The target is a histidine kinase-, DNA gyrase B-, and HSP90-like ATPase from Clostridium polyendosporum, and the sequence used may be a single domain of it. The binder is a nanobody (VHH) of 114 residues.

Target sequence: MQGTFFTQHLNDDIVSVVENIVLSVADYVESKGISITFDIEIEEKVMAFDLDAMERIILNLLSNSIKFTSSGGSIEVNIYNKVNSIVIIEFSDIYN

Starting binder: QVQLQESGGGLVQAGGSLRLSCAASGSDSSGFMWGWYRQAPGKQREFVAISTVVRTYYAGSVKGRFTISRDNAKNTVYLQMNSLEPEDTAVYYCNVIHRLDDYWGQGTQVTVSA

The predicted pose of the binder on its target:
């Protein structure tokens, strides 16, 4: 994708945006017997990002997690800084 | 399955207003993530407005002029478009994300004349 020509960036708190997207589908994921937990090291990070792309990535990761996580398992959403202000968002499957 | 029907497009003079509607059928809409996107001729489809369960987000080019709102009782989302400019001319698409699935309407044409 040539992002800078046609992409509308959101300038907002990426931590809050990720949480809101995950929480918007959490009831469905939990209906599959999978719990969701957050482990968030940073409270807030205002930055520019492509909201449409972010949504699609999160939904794809959650869809894959449902396919590969057994009922009774969990998904942990980790948000933290890595070296020089790179924000990392991880989805980890945790088996019982 | 979710089916979407847009309405409210048309021809309007610059500075005018339009309200787009998108009605959903086939599911209860209380958990929907709604979106409006647009595509002008020769350009890629772009984000306009998104309503999650808790917040709304707008593209910078429309912020302050457009308002997304939802009516869960009618399974309908709206896009109020004020202070329209010729650059807003596009086909506008309704989008829903429900249970990790992505649904799109057929689009409605908005044409803003100078």
């Amino acid at each position: 994708m040539q992002g800078t020509f046609f992409t509308q960036h959101l300038n907002d708190d990426i931590v809050s945006v990720v949480e809101n997207i995950v929480l918007s589908v959490a009831d469905y994921v939990e209906s599959k017997g999978i719990s969701i937990t957050f482990d968030i090291e940073i409270e807030e990070k205002v930055m520019a990002f492509d909201l449409d792309a972010m949504e699609r990535i999160i939904l794809n990761l959650l869809s894959n997690s449902i396919k590969f996580t057994s009922s009774g398992g969990s998904i942990e959403v980790n948000i933290y800084n890595k070296v020089n202000s790179i924000v990392i968002i991880e989805f980890s499957d945790i088996y019982n | 399955q979710v089916q979407l029907q847009e309405s409210g497009g048309g021809l309007v003079q610059a500075g005018g207003s339009l309200r787009l509607s998108c009605a959903a059928s086939g599911s209860d809409s209380s958990g929907f993530m709604w979106g409006w996107y647009r595509q002008a001729p020769g350009k890629q489809r772009e984000f306009v407005a998104i309503s999650t369960v808790v917040r709304t987000y707008y593209a910078g080019s429309v912020k302050g002029r457009f308002t997304i709102s939802r009516d869960n009782a009618k399974n309908t989302v709206y896009l109020q478009m004020n202070s329209l400019e010729p650059e807003d001319t596009a086909v506008y698409y309704c989008n829903v994300i429900h249970r990790l699935d992505d649904y799109w309407g057929q689009g409605t044409q908005v044409t803003v004349s100078a």

The site spans two helical stretches of the target, Ser16 to Tyr28 and Leu51 to Ile66, along with the loop and strand near its N-terminus. Numbering runs sequentially along each chain, without an antibody scheme. All structures and binding effects here are computed, and none is measured. Each variant is made from the running best and compared with it. Mutations are always in the binder, and the residues they contact belong to the target.

## Variant 1: position 50

Binder Ile50, in CDR2, packs against target Leu51. Would p.Ile50Arg make the binder better?

Prediction: Probably, yes. Arg50 forms a salt bridge with target Glu55, which seems to outweigh its closeness to the like charge of target Arg56. Binder Arg55 also gains a contact with Asn20. This variant becomes the running best.

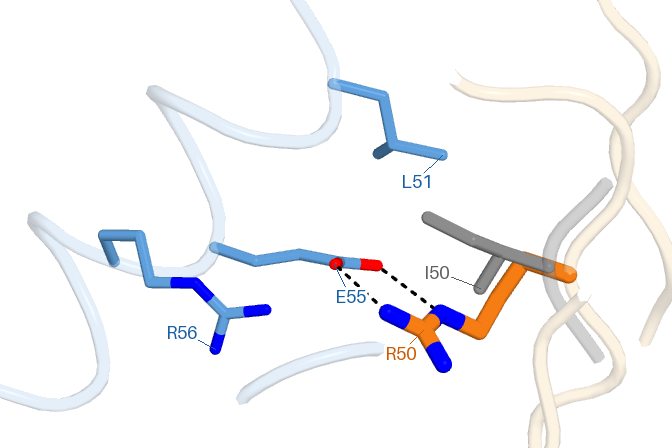
Close-up of p.Ile50Arg, with the old side chain gray, the new one orange, and target Leu51, Glu55 and Arg56 blue. Only one of the repeated predictions is pictured each time, with dashes for its possible hydrogen bonds; the discussion ignores those that don't recur across predictions.

## Variant 2: positions 50, 59 and 100

Binder Arg50 pairs with target Glu55, Ala59 in CDR2 touches Gln8, and Leu100 in CDR3 lies against Val25, Tyr28, Leu62 and Ser63. Do p.Arg50Glu, p.Ala59Asn and p.Leu100Ile together reduce binding?

Prediction: Yes, they sharply reduce predicted binding. The binder has no reliable placement. A glutamate facing Glu55 could turn attraction into repulsion, but the three mutations are not separated.

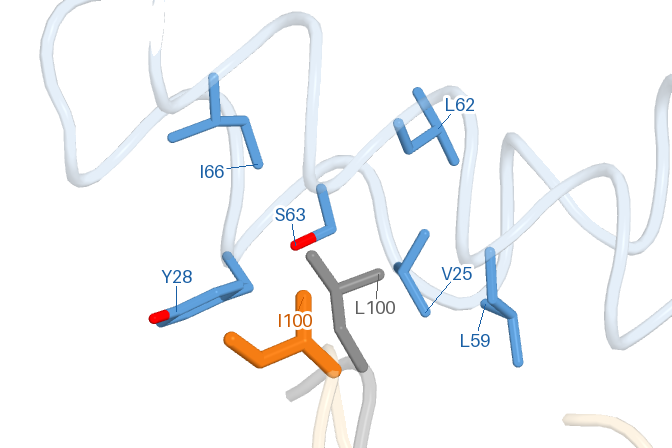
p.Leu100Ile overlaid on the earlier design's pose, near target Val25, Tyr28, Leu59, Leu62, Ser63 and Ile66.

## Variant 3: position 99

Binder Arg99, in CDR3, rests against target Tyr28. Is the p.Arg99Trp variant worse at binding than the running best?

Prediction: Yes, it is computed to be far worse. No dependable pose emerges, so there are no new contacts to explain the loss.

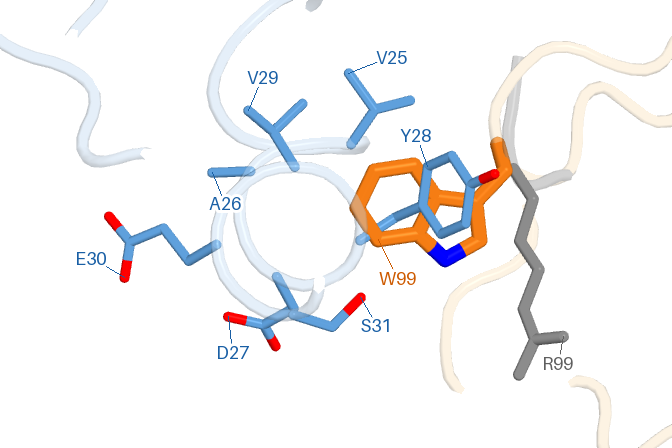
p.Arg99Trp overlaid on the earlier design's pose, beside target Val25, Asp27 and Tyr28.

## Variant 4: positions 31, 52 and 100

Binder Gly31 in CDR1 grazes target Ser24, and Thr52 in CDR2 grazes Asn20 and Ser24. Leu100 contacts Val25, Tyr28, Leu62 and Ser63. Would p.Gly31Asn, p.Thr52Ile and p.Leu100Phe make the binder better?

Prediction: Probably, yes, and by a wide margin. Phe100 keeps the leucine's partners and adds Leu59 and Ile66, Ile52 packs against Asn20 and Ile21, and Asn31 only brushes Ser24 and Asp27. Elsewhere, binder Phe47 gains a backbone hydrogen bond to Gln8, while Tyr57 loses its bond to Asn20. Fuller burial of nonpolar surface is a plausible reason, though no single mutation can take the credit. All three carry forward into the new running best.

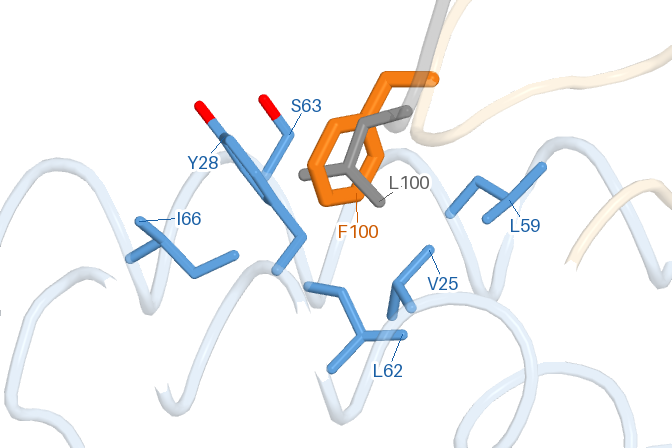
p.Leu100Phe among target Val25, Tyr28, Leu59, Leu62, Ser63 and Ile66.

## Variant 5: positions 31, 52 and 99

Binder Asn31 skims target Ser24 and Asp27, Ile52 meets Asn20 and Ile21, and Arg99 leans on Tyr28. Do p.Asn31Phe, p.Ile52Val and p.Arg99Gly reduce binding?

Prediction: Yes, modelled binding falls steeply. Phe31 finds no stable partner, Val52 no longer reaches Ile21, and Gly99 gives up Tyr28 for a faint touch on Val25. The backbone bond from binder Phe47 to Gln8 also goes. Shortening two packing side chains may leave the interface underfilled.

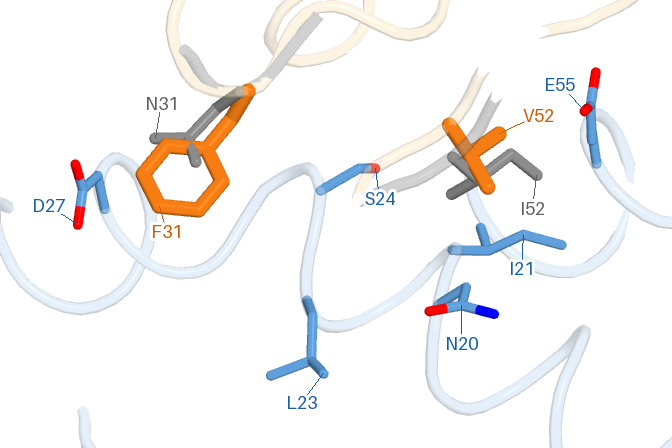
p.Ile52Val and p.Asn31Phe near target Asn20, Ile21, Ser24 and Asp27.

## Variant 6: position 57

Binder Tyr57, in CDR2, covers target Leu10, Asp12 and Val17 and hydrogen-bonds to Ser16. Is the p.Tyr57Asn variant worse at binding than the running best?

Prediction: Yes, it is expected to be worse. Asn57 contacts Leu10 and Leu51 and hydrogen-bonds to Asp12, but loses Val17 and Ser16. Although binder Arg55 now packs against both, a small amide probably cannot replace a broad ring on this partly nonpolar patch.

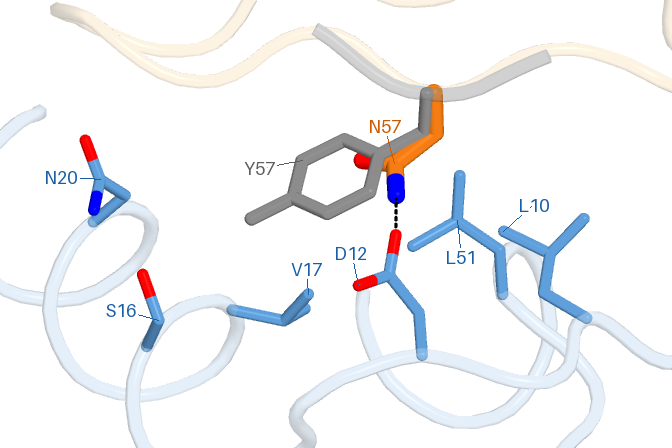
p.Tyr57Asn with target Leu10, Asp12, Ser16, Val17 and Leu51.

## Variant 7: positions 55, 97 and 100

Binder Arg55, in CDR2, has a salt bridge to target Asp12 and a hydrogen bond to Ser16. Ile97, in CDR3, touches Leu59, and Phe100 fills the patch around Val25, Leu62 and Ile66. Would p.Arg55Asn, p.Ile97Ala and p.Phe100Leu make the binder better?

Prediction: Probably not; it looks much worse. Asn55 only grazes Ser16 and Asn20, Ala97 hardly reaches Leu59, and Leu100 loses Leu62 and Ile66. Thinner CDR3 packing is a likely contributor, but the mutations act together here.

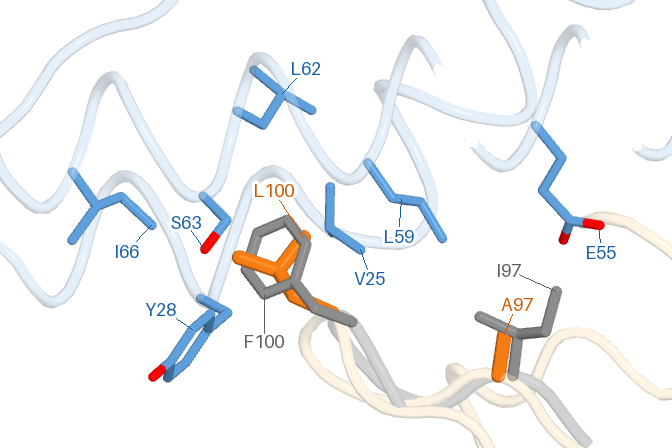
p.Phe100Leu and p.Ile97Ala facing target Val25, Tyr28, Leu59, Leu62 and Ile66.

## Variant 8: position 55

Binder Arg55 makes polar contacts with target Asp12 and Ser16. Does p.Arg55Val alone reduce binding?

Prediction: No, predicted binding holds. Val55 gives up both contacts and packs against Asn20, which binder Val53 stops touching. The salt bridge therefore seems dispensable, perhaps because water competes for these charges. With no gain, the running best keeps Arg55.

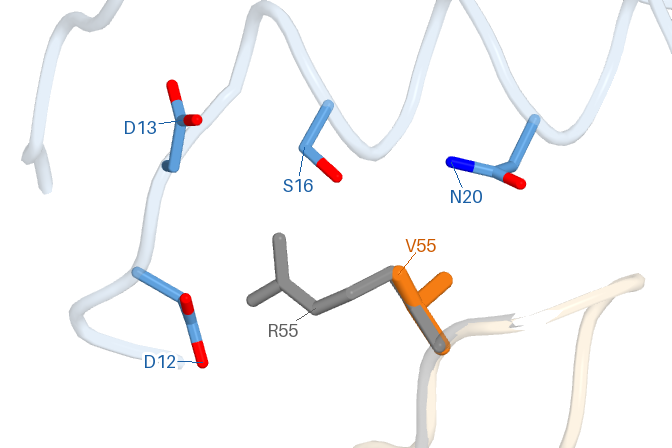
p.Arg55Val beside target Asp12, Ser16 and Asn20.

## Variant 9: position 33

Binder Met33, in CDR1, contacts target Ile21, Ser24 and Glu55. Is the p.Met33Ile variant worse at binding than the running best?

Prediction: No, it is modelled as about equivalent. Ile33 touches only Ser24, suggesting that a nonpolar side chain of similar size can serve without the methionine's reach. Met33 stays.

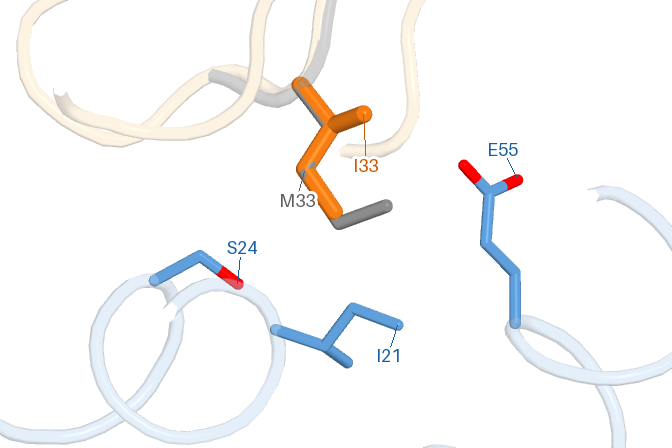
p.Met33Ile with target Ile21, Ser24 and Glu55.

## Variant 10: position 50

Binder Arg50 now packs against target Leu51 as well as pairing with Glu55. Would p.Arg50Ile, a return to the starting residue, make the binder better?

Prediction: Probably not; it looks far worse. The complex no longer settles into a trustworthy pose. Together with variant 1, this isolates the value of Arg50, most likely its charge pairing with Glu55, which isoleucine cannot supply.

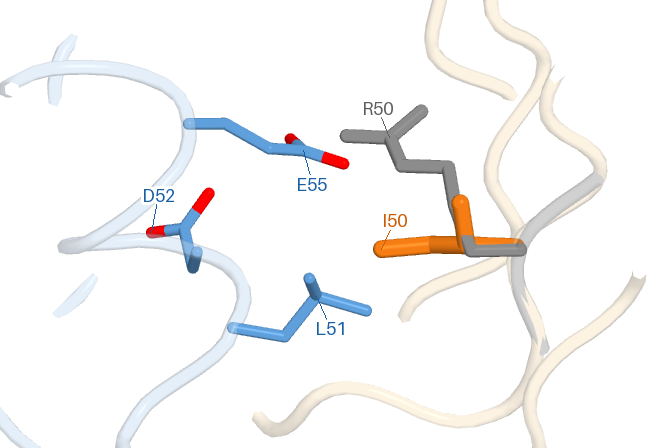
p.Arg50Ile near target Leu51, Asp52 and Glu55.

## Variant 11: positions 99, 100 and 102

In CDR3, binder Arg99 touches target Tyr28, Phe100 spans both helical stretches, and Asp102 forms a salt bridge with Arg56. Do p.Arg99Gly, p.Phe100Ala and p.Asp102Tyr reduce binding?

Prediction: Yes, they greatly reduce computed binding, leaving the binder's position uncertain. Removing two large side chains and a charge pair plausibly strips CDR3 of its grip, though each share of the loss is unknown.

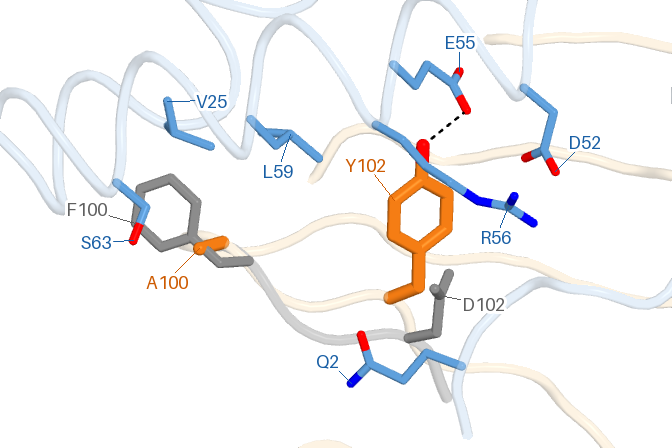
p.Phe100Ala and p.Asp102Tyr with target Val25, Arg56, Leu59 and Ser63.

## Variant 12: position 99

Binder Arg99 still lies against target Tyr28, but the running best now carries Asn31, Ile52 and Phe100. Is the p.Arg99Trp variant worse at binding in this setting?

Prediction: No, it is expected to bind about equally. Trp99 packs against Val25 and Tyr28, while binder Met33 loses Ile21. The contrast with variant 3 suggests that a better anchored interface can absorb a mutation that the earlier one cannot. Arg99 is retained.

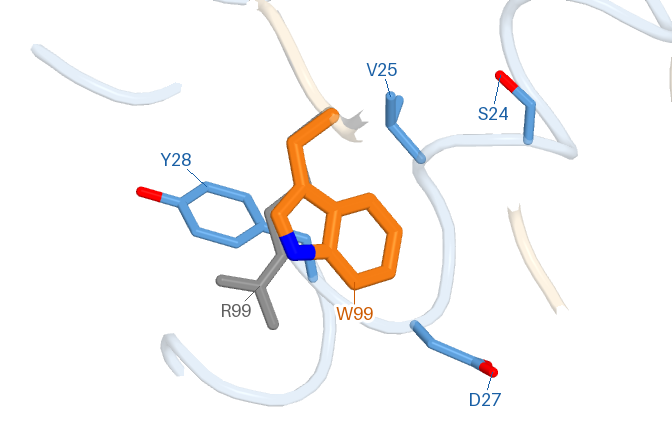
p.Arg99Trp beside target Ser24, Val25, Asp27 and Tyr28.

## Variant 13: positions 33, 58 and 102

Binder Met33 reaches target Ile21, Ser24 and Glu55, Tyr58 in CDR2 brushes Leu10, and Asp102 pairs with Arg56. Would p.Met33Val, p.Tyr58Lys and p.Asp102Glu make the binder better?

Prediction: Probably not; it looks much worse. No credible docking is found, even though Glu102 preserves the negative charge. The contacts do not reveal which mutation is responsible.

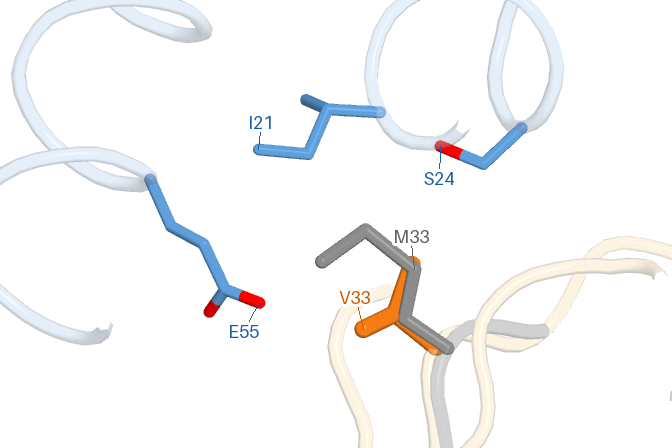
p.Met33Val near target Ile21, Ser24 and Glu55.

## Variant 14: position 97

Binder Ile97 packs against target Leu59. Does p.Ile97Trp reduce binding?

Prediction: No, modelled binding holds. Trp97 keeps Leu59, adds Glu55 and Arg56, and hydrogen-bonds to Glu55, while binder Glu46 loses Phe6. There seems to be room for a large ring, but the extra contacts bring no net gain, and Ile97 stays.

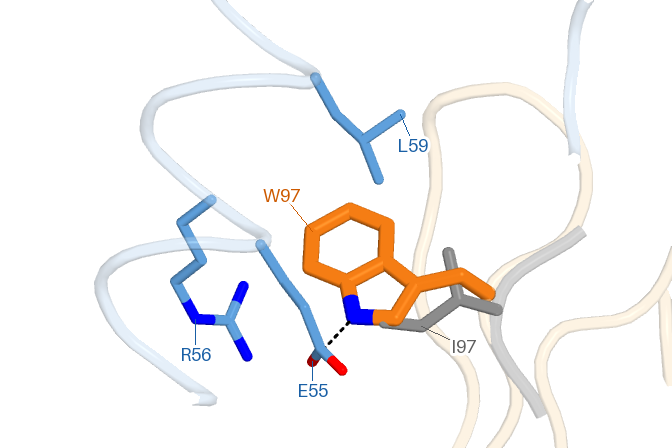
p.Ile97Trp against target Glu55, Arg56 and Leu59.

## Variant 15: position 33

Binder Met33 sits against target Ile21, Ser24 and Glu55. Is the p.Met33Ser variant worse at binding than the running best?

Prediction: Yes, it is predicted to be worse. Ser33 hydrogen-bonds to Glu55 but loses the packing, and new hydrogen bonds elsewhere, to Gln8 and Asn20, do not compensate. Since isoleucine is tolerated, nonpolar bulk probably matters more here than any particular contact.

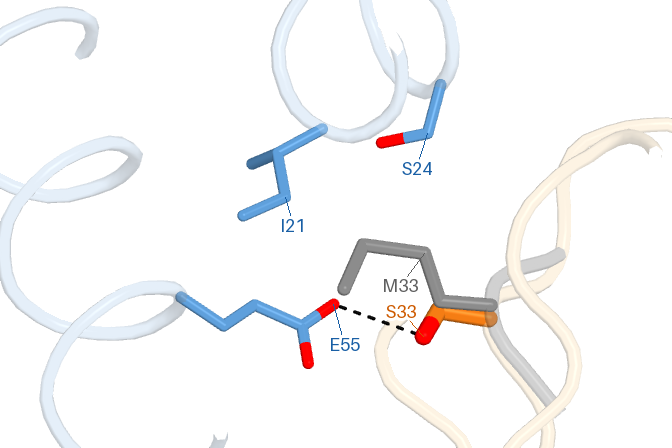
p.Met33Ser with target Ile21, Ser24 and Glu55.

## Variant 16: positions 52, 57 and 100

Binder Ile52 contacts target Asn20 and Ile21, Tyr57 covers Leu10, Asp12 and Val17 and bonds to Ser16, and Phe100 occupies the patch around Leu62. Would p.Ile52Leu, p.Tyr57Phe and p.Phe100Arg make the binder better?

Prediction: Probably not; it looks far worse, with no well-defined binding pose. Placing a charge among mostly nonpolar side chains at position 100 is a natural suspect, but the reshaped residue 52 and the missing hydroxyl at 57 may also count.

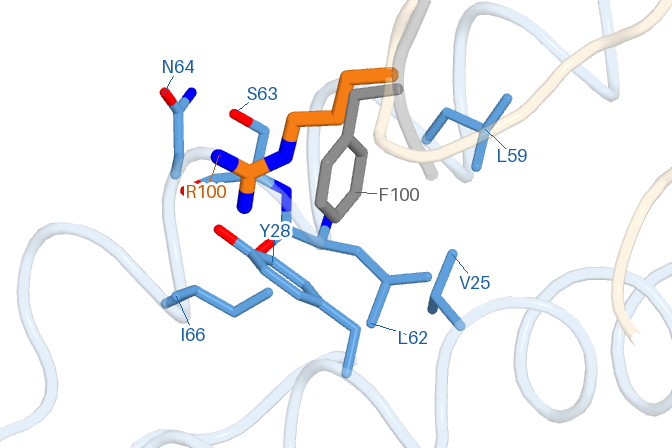
p.Phe100Arg overlaid on the earlier design's pose, among target Val25, Tyr28, Leu59, Leu62 and Ile66.

## Variant 17: positions 55, 57 and 58

Binder Arg55 and Tyr57 both engage target Asp12 and Ser16, Tyr57 also covers Leu10 and Val17, and Tyr58 grazes Leu10. Do p.Arg55Gly, p.Tyr57Arg and p.Tyr58Phe reduce binding?

Prediction: Yes, expected binding drops heavily. Arg57 takes over the Asp12 salt bridge, bonds to Ser16 and touches Leu51, but leaves Leu10 and Val17. Gly55 and Phe58 make only faint contact, and binder Met33 and Ile52 both lose Ile21. Polar bonds apparently fail to replace the lost packing, and glycine may also loosen the loop.

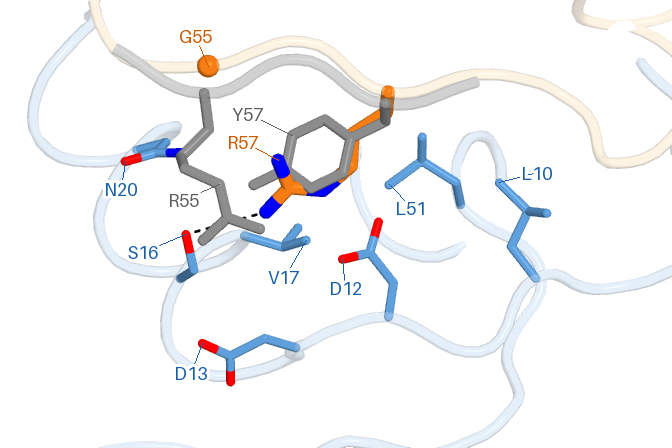
p.Tyr57Arg and p.Arg55Gly near target Leu10, Asp12, Ser16, Val17 and Leu51.

## Variant 18: positions 31, 55 and 97

Binder Asn31 skims target Ser24 and Asp27, Arg55 bonds to Asp12 and Ser16, and Ile97 rests on Leu59. Is the variant with p.Asn31Ser, p.Arg55Tyr and p.Ile97Arg worse at binding than the running best?

Prediction: Yes, it is computed to be worse. Ser31 brushes Ser24, and Tyr55 packs against Asn20. Arg97 keeps Leu59 and forms salt bridges with Asp52 and Glu55, but lies close to target Arg56, while framework Tyr37 of the binder loses its hold on Asp52. Repulsion and that lost contact may offset the new bridges, although no mutation is isolated.

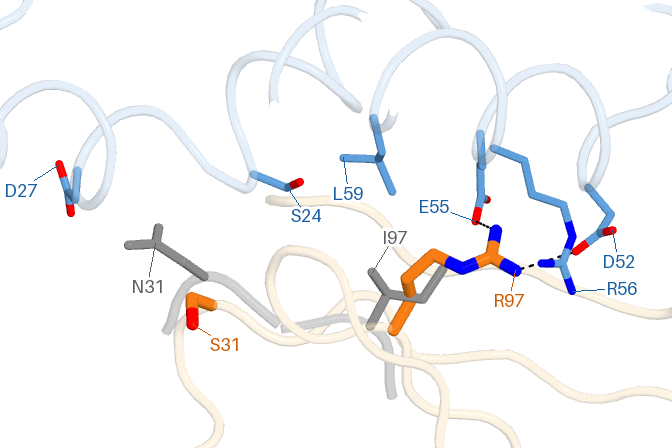
p.Ile97Arg and p.Asn31Ser with target Ser24, Asp27, Asp52, Glu55, Arg56 and Leu59.

## What the predictions favor

The overall best is variant 4, carrying p.Gly31Asn, p.Ile50Arg, p.Thr52Ile and p.Leu100Phe. It is predicted to bind far better than the starting design, with a moderately confident interface.

Final binder: QVQLQESGGGLVQAGGSLRLSCAASGSDSSNFMWGWYRQAPGKQREFVARSIVVRTYYAGSVKGRFTISRDNAKNTVYLQMNSLEPEDTAVYYCNVIHRFDDYWGQGTQVTVSA

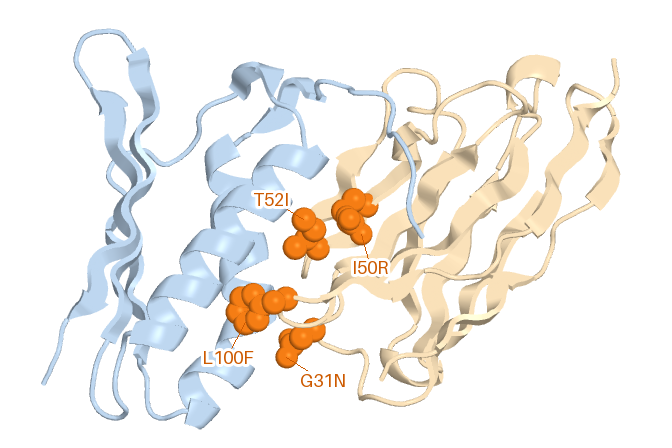
The whole final complex, with the target pale blue, the binder pale orange, and side chains that differ from the start as orange spheres.

The predictions favor a well-placed positive charge amid broad nonpolar packing. Single mutations give the clearest support to binder Arg50 facing target Glu55, the Tyr57 ring over Leu10 and Val17, and a sizeable nonpolar residue at 33, either methionine or isoleucine. Phe100 on the Val25, Tyr28, Leu59, Leu62 and Ile66 patch and Ile52 against Ile21 are also favored, though their evidence comes from combined mutations.

Binder Asp102 pairs with target Arg56, and framework residues 37, 44 to 47 and 104 hold Asp52 and the target's N-terminal segment, but none of these is tested alone. In the best design, positions 55, 97 and 99 are more forgiving, accepting valine, tryptophan and tryptophan respectively, each without predicted gain.

The predictions argue against removing the charge at 50, putting small polar residues at 33 or 57, and trimming several packing side chains at once. On this target, an added hydrogen bond or salt bridge is not expected to make up for lost nonpolar packing.